Q: The target is a thioredoxin family protein from Pseudomonadota, with this sequence: MPSTRPRLRLFSRAWCHLCHDMLVALEALRDEPGQVAFEIEVLDVDTDPLLEQRYDELVPVLADACGNELCHYFLDAVKVREYLSAFR

The starting binder is a nanobody, numbered sequentially along its chain: QVQLVESGGGLVQPGGSLRLSCAASGFTIYNKFMTWVRQAPGKGPEWIATIIPIGITYYADSTKGRFTISRDNAKNTLYLQMTSLKPEDTALYYCARDRHLSYHVEALLYRGPGTQVTVSS

Predicted starting complex, target first:
Amino acid sequence: MPSTRPRLRLFSRAWCHLCHDMLVALEALRDEPGQVAFEIEVLDVDTDPLLEQRYDELVPVLADACGNELCHYFLDAVKVREYLSAFR
Amino acid sequence: QVQLVESGGGLVQPGGSLRLSCAASGFTIYNKFMTWVRQAPGKGPEWIATIIPIGITYYADSTKGRFTISRDNAKNTLYLQMTSLKPEDTALYYCARDRHLSYHVEALLYRGPGTQVTVSS
């Protein structure tokens, strides 16, 4: 099932402690022994009116490369691991 | 027109209690990050408490256990219940719509004019 390295998108903004906490938790999950390699793309929603309109009060939002939400506000490690399992 | 109007301040003795209200108009508070801030005379503003859209609350160490942030979504009103008041709680208290959980006054989108709380014997 290996082909393309998964990319997770973290929709974020400045002055957002939950955003910082989610990124830290996501990086820790990536650093676990044996974890699937994946990329993290951090996107500042306030730089794009369409992103702001979509995500505003919901940030931080973690989504897959296709834009499907995995979780918001707090990292859901179970859902992220389930998603990553398709790339082992 | 966005507006926040605080009320409920006043003079209270040490050990007393007070409930502040913040009536919001021009937006609904139920899905916003709402924050109380205070500013004592001659001091910079101090973040006190935030309630986030899903109802989780966060408090500054200086007031933790004594102050409670809450909201009434039907009345579009934010509250700060204060107990065990001390002279160092004397300040102008104002509510604000926060951009997020910032713990910082620089992230506030807009605020009310405030209500004065004076704790003195």

A: Every structure and binding effect here is predicted from computer-built models, not measured.

Q: The first mutant changes binder Tyr58 to Asp and Leu101 to Phe. Tyr58, in CDR2, grazes target Leu18 and Phe74. Leu101, in CDR3, rests against target His17 and Leu18 and shares a backbone hydrogen bond with His17. Is the pair tolerated without loss of affinity?

A: No, predicted affinity is lost, and the starting design remains the incumbent. No reliable binding pose emerges. A rigid ring may fit poorly where leucine sat, or aspartate may be unwelcome beside hydrophobic residues.

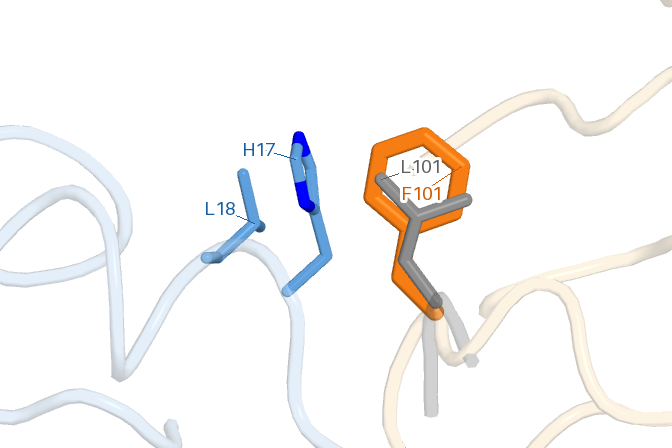
Binder Leu101 to Phe beside target His17 and Leu18, with the old side chain gray, the new one orange and target residues blue. These views use one predicted model apiece and draw its polar contacts as dashes; the description keeps to bonds found in a majority of the models.

Q: Binder Lys32, in CDR1, touches target Glu57, and Tyr103, in CDR3, lies against target His17. Does changing Lys32 to Thr and Tyr103 to Leu make the binder stickier?

A: No, it is predicted to be less sticky, and its placement is uncertain. Losing either a positive charge near glutamate or an aromatic face against histidine could be responsible.

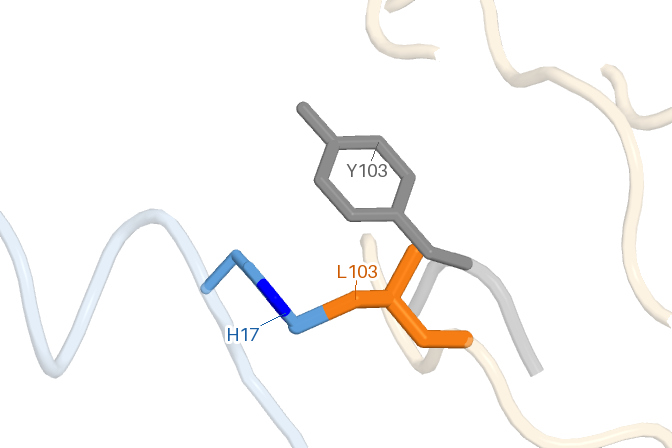
Binder Tyr103 to Leu beside target His17.

Q: Next come His100 to Asn and Glu106 to Val, both in CDR3. His100 contacts target Arg13, Cys16, Leu18 and Val59 and hydrogen-bonds to the Val59 backbone, while Glu106 only brushes target Trp15. Is this mutant tighter or looser?

A: Far tighter in the prediction, and it becomes the incumbent. Asn100 keeps the Cys16 contact and the backbone bond, and Val106 settles against Trp15. Binder Phe33 gains target Leu18, and binder Arg97 moves its salt bridge from target Glu57 to Asp56. Valine plausibly suits the indole ring better than a carboxylate does, and compact asparagine may fit more easily, but their shares cannot be separated.

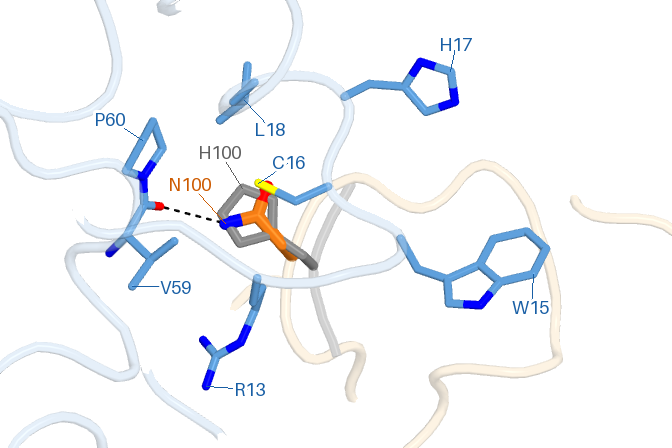
Binder His100 to Asn among target Arg13, Trp15, Cys16, Leu18 and Val59.

Q: In the incumbent's CDR1, Asn31 hydrogen-bonds to target Glu57, and Lys32 now has no steady partner. Does changing Asn31 to Glu and Lys32 to Arg do anything to binding at all?

A: Yes, it greatly weakens predicted binding. Arg32 forms a salt bridge with Glu57, but Glu31 makes no lasting contact, and binder Arg97 loses its bridge to target Asp56. That may be a poor trade, though the contacts hardly explain so large a drop.

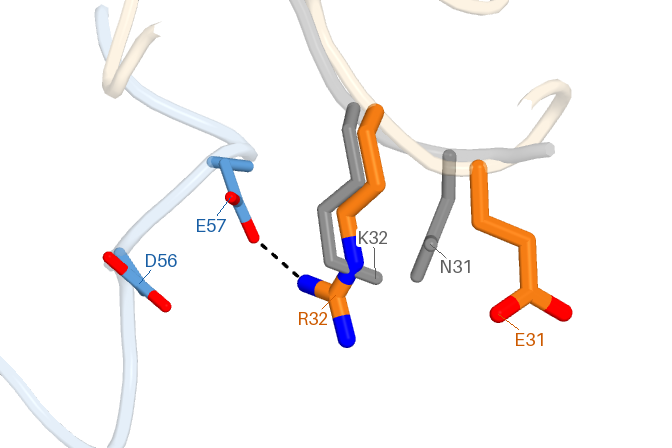
Binder Lys32 to Arg and Asn31 to Glu near target Asp56 and Glu57.

Q: Binder Tyr58 skims target Leu18 and Phe74, and binder Ser102 sits against target Trp15. True or false: with Tyr58 to Phe and Ser102 to Gly, the mutant no longer binds as well as the incumbent.

A: True, it is predicted to bind far less well. Phe58 meets Leu18 and Phe74 more fully, and binder Lys32 regains target Glu57, but neither Gly102 nor binder Val106 holds Trp15. Glycine's flexibility may loosen CDR3 around that ring.

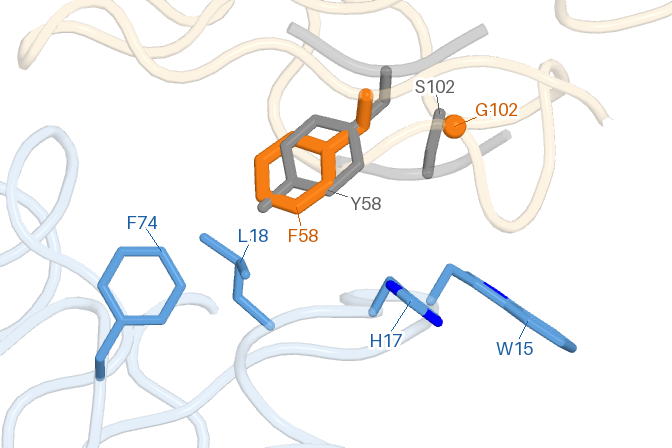
Binder Tyr58 to Phe and Ser102 to Gly with target Trp15, His17, Leu18 and Phe74.

Q: Binder Asn100 touches target Cys16 and bonds to the Val59 backbone, while its neighbor Leu101 holds target His17 and Leu18. How would Asn100 to Phe and Leu101 to Pro change engagement?

A: They sharply weaken modelled engagement, leaving no dependable pose. Proline lacks an amide hydrogen and constrains the loop, so it could disrupt the backbone bond with His17. Phenylalanine may also be too bulky here.

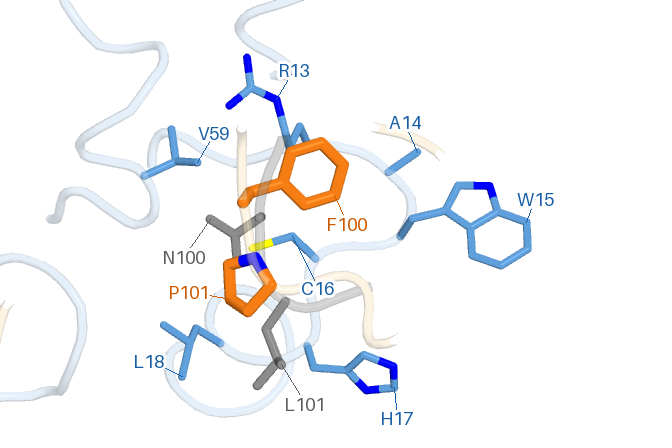
Binder Asn100 to Phe and Leu101 to Pro among target Cys16, His17, Leu18 and Val59.

Q: Binder Arg99, in CDR3, forms salt bridges with target Asp46 and Glu52 while lying against the like-charged Arg13. Binder Tyr103 contacts target His17. Are Arg99 to Asn and Tyr103 to Trp tolerated?

A: No, much of the predicted affinity is lost, and the binder cannot be placed with confidence. Neutral asparagine cannot form those salt bridges, a likely cost, although the larger tryptophan may contribute.

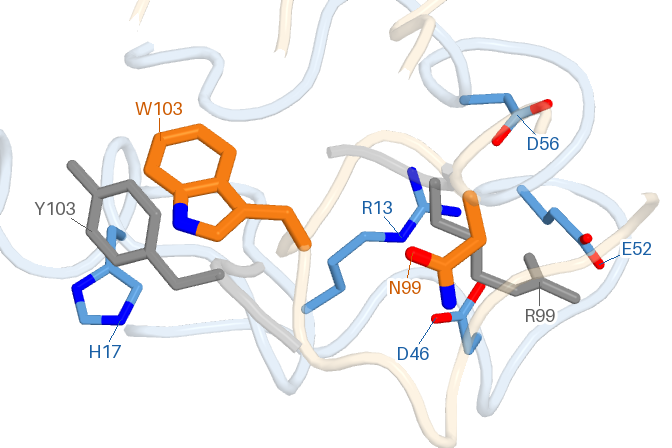
Binder Arg99 to Asn and Tyr103 to Trp, laid onto the earlier design's pose, with target Arg13, His17, Asp46 and Glu52.

Q: Take binder Arg99 to Glu, at that same charged site, with Asn100 to Val, beside target Cys16 and Val59. Does that make the binder stickier?

A: No, it is computed to be far less sticky, with no trustworthy pose. Glutamate might complement target Arg13, but it would probably be repelled by the surrounding acids. Valine also has no side-chain group for hydrogen bonding.

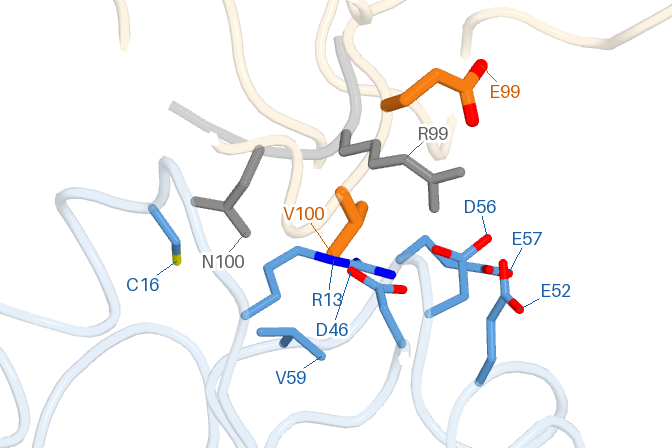
Binder Asn100 to Val and Arg99 to Glu, laid onto the earlier design's pose, with target Arg13, Cys16, Asp46, Glu52 and Val59.

Q: Binder Asn31 hydrogen-bonds to target Glu57, whereas Asp98, in CDR3, has no consistent target contact. With Asn31 to Asp and Asp98 to Ala, is the mutant tighter or looser than the incumbent?

A: Tighter, by prediction, and both substitutions carry forward. Asp31 lets go of Glu57, which Ala98 just grazes, and binder Arg97 switches back from target Asp56 to Glu57. Binder Asn100 trades its bond to target Val59 for bonds to Arg13 and the Trp15 backbone, while binder Ser102 slips off Trp15. Removing the charge at 98 may ease the loop's approach to the acidic patch, though neither substitution is tested alone.

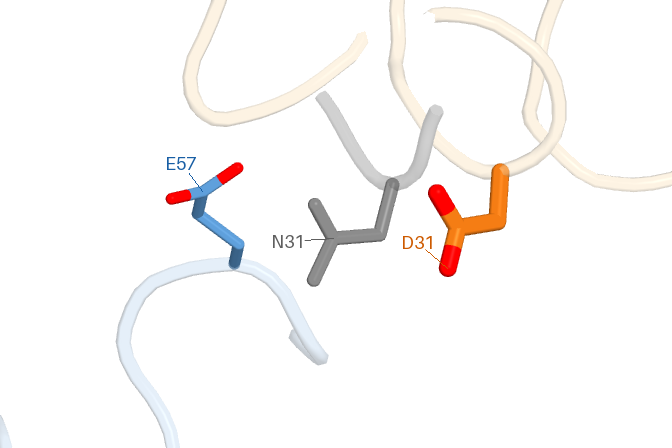
Binder Asn31 to Asp near target Glu57.

Q: So binder Asn100 now bonds to target Arg13 and Trp15 and touches Cys16, and binder Val106 leans on Trp15. Does changing Asn100 to Ser and Val106 to Glu affect binding at all?

A: Yes, predicted binding becomes much weaker. Ser100 keeps Trp15 and Cys16 but loses the Arg13 bond, and Glu106 still touches Trp15. Binder Tyr103 and Leu109 lose target Trp15 and Glu57, respectively, while binder Arg99 and Ser102 regain target Asp46 and Trp15. Serine may be too short, and a charge against the indole may be costly.

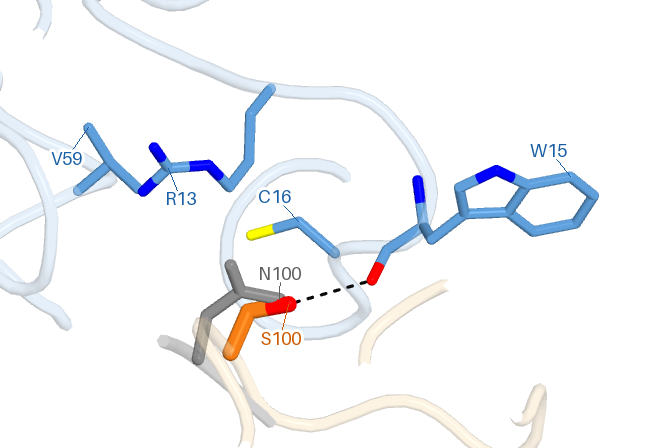
Binder Asn100 to Ser among target Arg13, Trp15, Cys16 and Val59.

Q: Binder Ile54, in CDR2, contacts target Phe74, and the incumbent's Arg99 lies against target Arg13 and pairs with Asp56. True or false: with Ile54 to Val and Arg99 to Asn, binding falls short of the incumbent's.

A: True, predicted binding falls far short, and no convincing pose appears. Losing arginine's charge is again a plausible cause, though valine also offers Phe74 less surface.

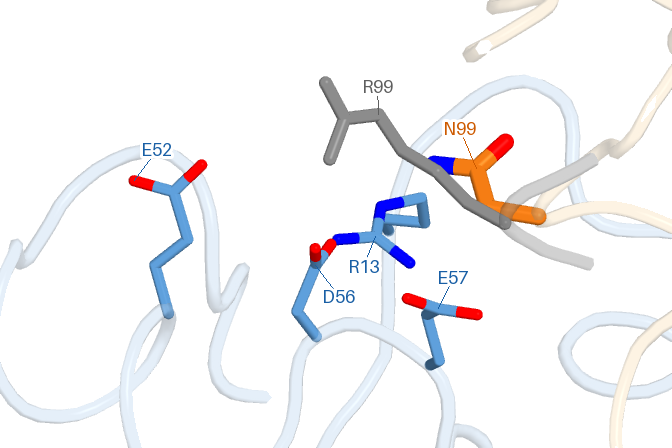
Binder Arg99 to Asn, laid onto the earlier design's pose, near target Arg13, Glu52, Asp56 and Glu57.

Q: How would binder Arg99 to Leu, beside target Arg13 and Asp56, and binder Val106 to Thr, against target Trp15, change engagement?

A: They greatly weaken computed engagement, and the pose is unresolved. Polar, acidic and hydrophobic replacements at 99 have all fared badly, suggesting that the positive charge matters, although each comes with a second substitution.

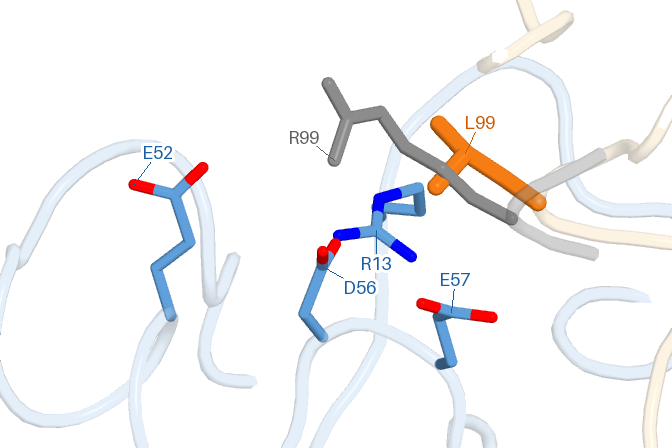
Binder Arg99 to Leu, laid onto the earlier design's pose, near target Arg13, Glu52, Asp56 and Glu57.

Q: Binder Phe33, in CDR1, contacts target Leu18 and Tyr73, and Pro53, in CDR2, meets the same tyrosine. Are Phe33 to Val and Pro53 to Leu tolerated without loss of affinity?

A: No, predicted affinity drops steeply, with no reliable placement. Valine probably cannot span the surface that the ring covers, and replacing proline may reshape CDR2.

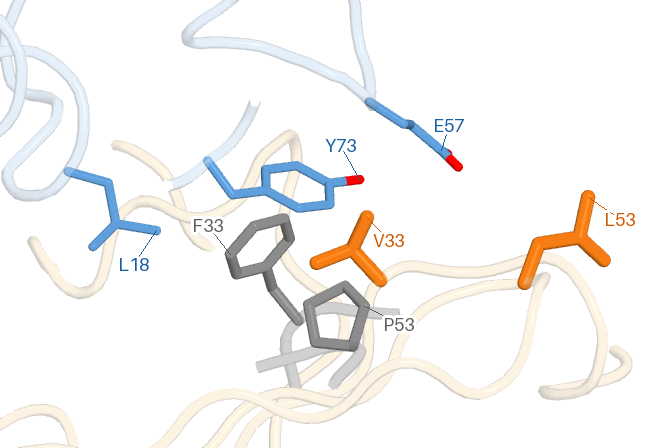
Binder Phe33 to Val and Pro53 to Leu with target Leu18, Glu57 and Tyr73.

Q: Binder Ile54 rests on target Phe74, and binder Asn100 sits among target Arg13, Trp15 and Cys16. Do Ile54 to Tyr and Asn100 to Gln make the binder stickier?

A: No, it is modelled as less sticky. Tyr54 reaches target Tyr73 as well as Phe74. Gln100 keeps Cys16 and the Trp15 backbone bond, but touches Arg13 without hydrogen-bonding to it. Its extra methylene may misplace the amide.

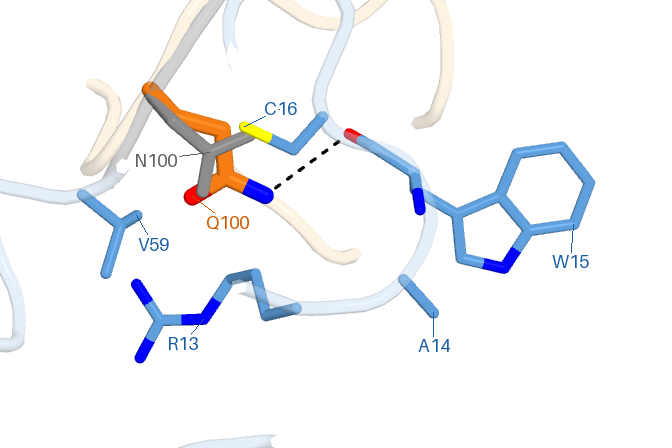
Binder Asn100 to Gln among target Arg13, Trp15, Cys16 and Val59.

Q: Asn100 to His and Val106 to Glu restore the binder's starting residues where it now holds target Arg13, Trp15 and Cys16. Is that mutant tighter or looser?

A: Far looser in the prediction. His100 touches Arg13 and Cys16 but makes neither of asparagine's hydrogen bonds, and Glu106 stays against Trp15. Binder Arg99 and Tyr103 lose their packing with target Arg13 and Trp15, respectively. This supports Asn100 and Val106 as a pair, without showing which matters more.

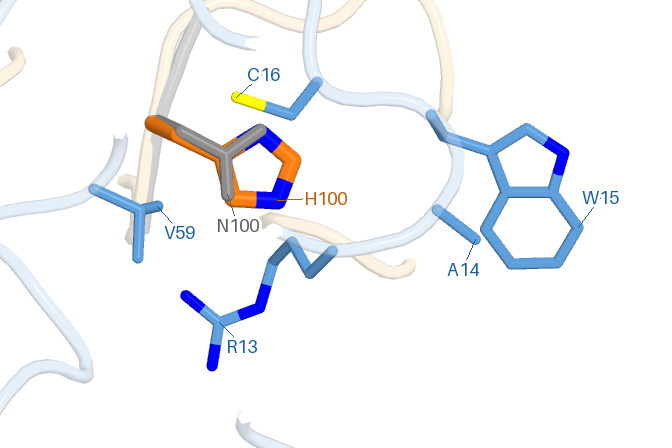
Binder Asn100 to His among target Arg13, Trp15, Cys16 and Val59.

Q: Binder Lys32 only brushes target Glu57, and Leu109, in CDR3, lies against it. Does changing Lys32 to Arg and Leu109 to Lys do anything to binding?

A: Yes, it strengthens predicted binding, and this mutant becomes the incumbent. Arg32 forms a salt bridge with Glu57, Lys109 pairs with both target Asp56 and Glu57, and binder Asn100 gains contact with target Val59. Better charge matching is the likely reason. Arg32 also bridged to Glu57 in the poorer Glu31 mutant, so that bridge alone guarantees nothing.

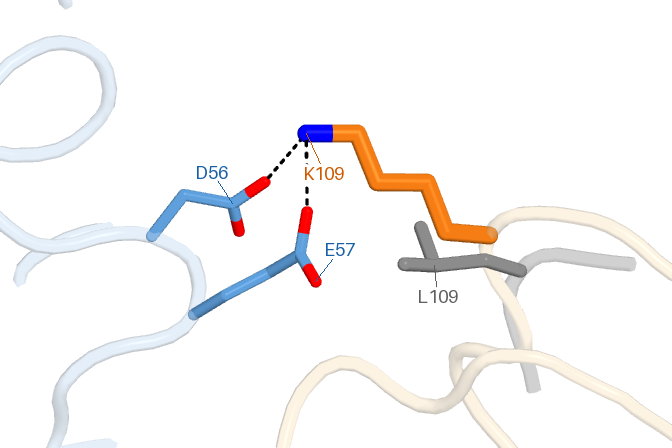
Binder Leu109 to Lys beside target Asp56 and Glu57.

Q: Binder Tyr103 now touches and hydrogen-bonds to target His17, while binder Lys109 bridges target Asp56 and Glu57. True or false: with Tyr103 to Phe and Lys109 to Leu, the mutant no longer binds as well.

A: True, it is expected to bind less well. Phe103, lacking the hydroxyl, scarcely reaches His17, and Leu109 touches Glu57 without any salt bridge. Either lost polar interaction could account for the decline.

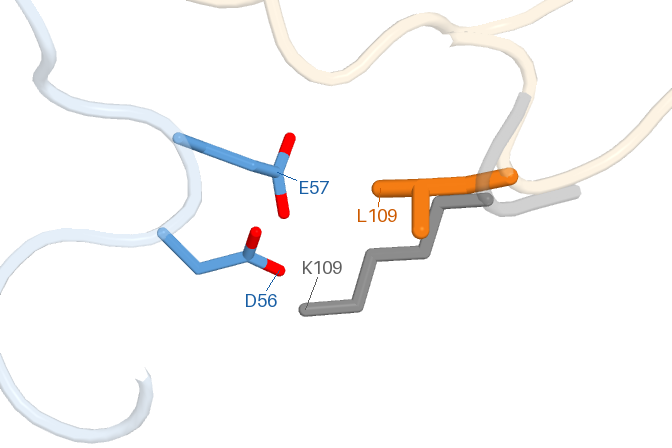
Binder Lys109 to Leu beside target Asp56 and Glu57.

Q: Which design is best overall?

A: The incumbent carrying Asn31 to Asp, Lys32 to Arg, Asp98 to Ala, His100 to Asn, Glu106 to Val and Leu109 to Lys. Its interface is confidently modelled, and it is predicted to bind far better than the start. Its sequence is: QVQLVESGGGLVQPGGSLRLSCAASGFTIYDRFMTWVRQAPGKGPEWIATIIPIGITYYADSTKGRFTISRDNAKNTLYLQMTSLKPEDTALYYCARARNLSYHVVALKYRGPGTQVTVSS

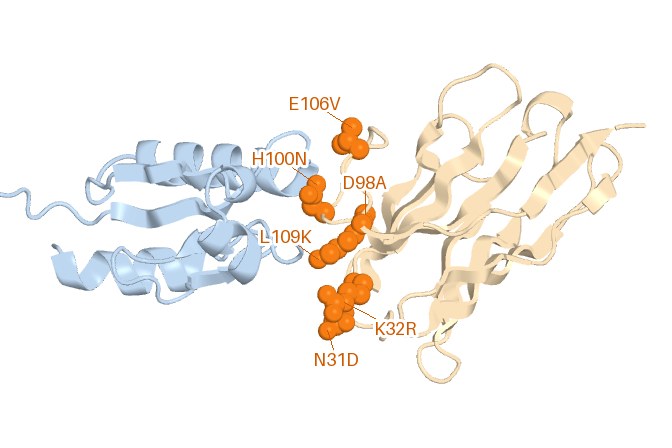
The whole final complex, with the target pale blue, the binder pale orange and side chains that differ from the start as orange spheres.

Q: What does this target want from a binder?

A: Substitutions come in pairs here, so single-position preferences are inferences. The predictions favor positive side chains facing the target's acids: binder Arg32, Arg97 and Lys109 around target Glu57, and binder Arg99 reaching target Asp46, Glu52 and Asp56.

In the middle of CDR3, they favor a short amide, Asn100, bonding to target Arg13 and the Trp15 backbone. Binder Leu101 and Tyr103 hold target His17 through packing and hydrogen bonds, while binder Ser102, His104 and a nonpolar Val106 gather around Trp15. Hydrophobic binder residues Phe33, Ile52, Pro53, Ile54 and Ile56 cover the patch formed by target Leu18, Tyr73 and Phe74.

The predictions disfavor mutants that remove the positive charge at binder position 99, replace asparagine at 100, put proline or phenylalanine at 101 or glycine at 102, return glutamate to 106, or disturb Phe33 and Pro53 together.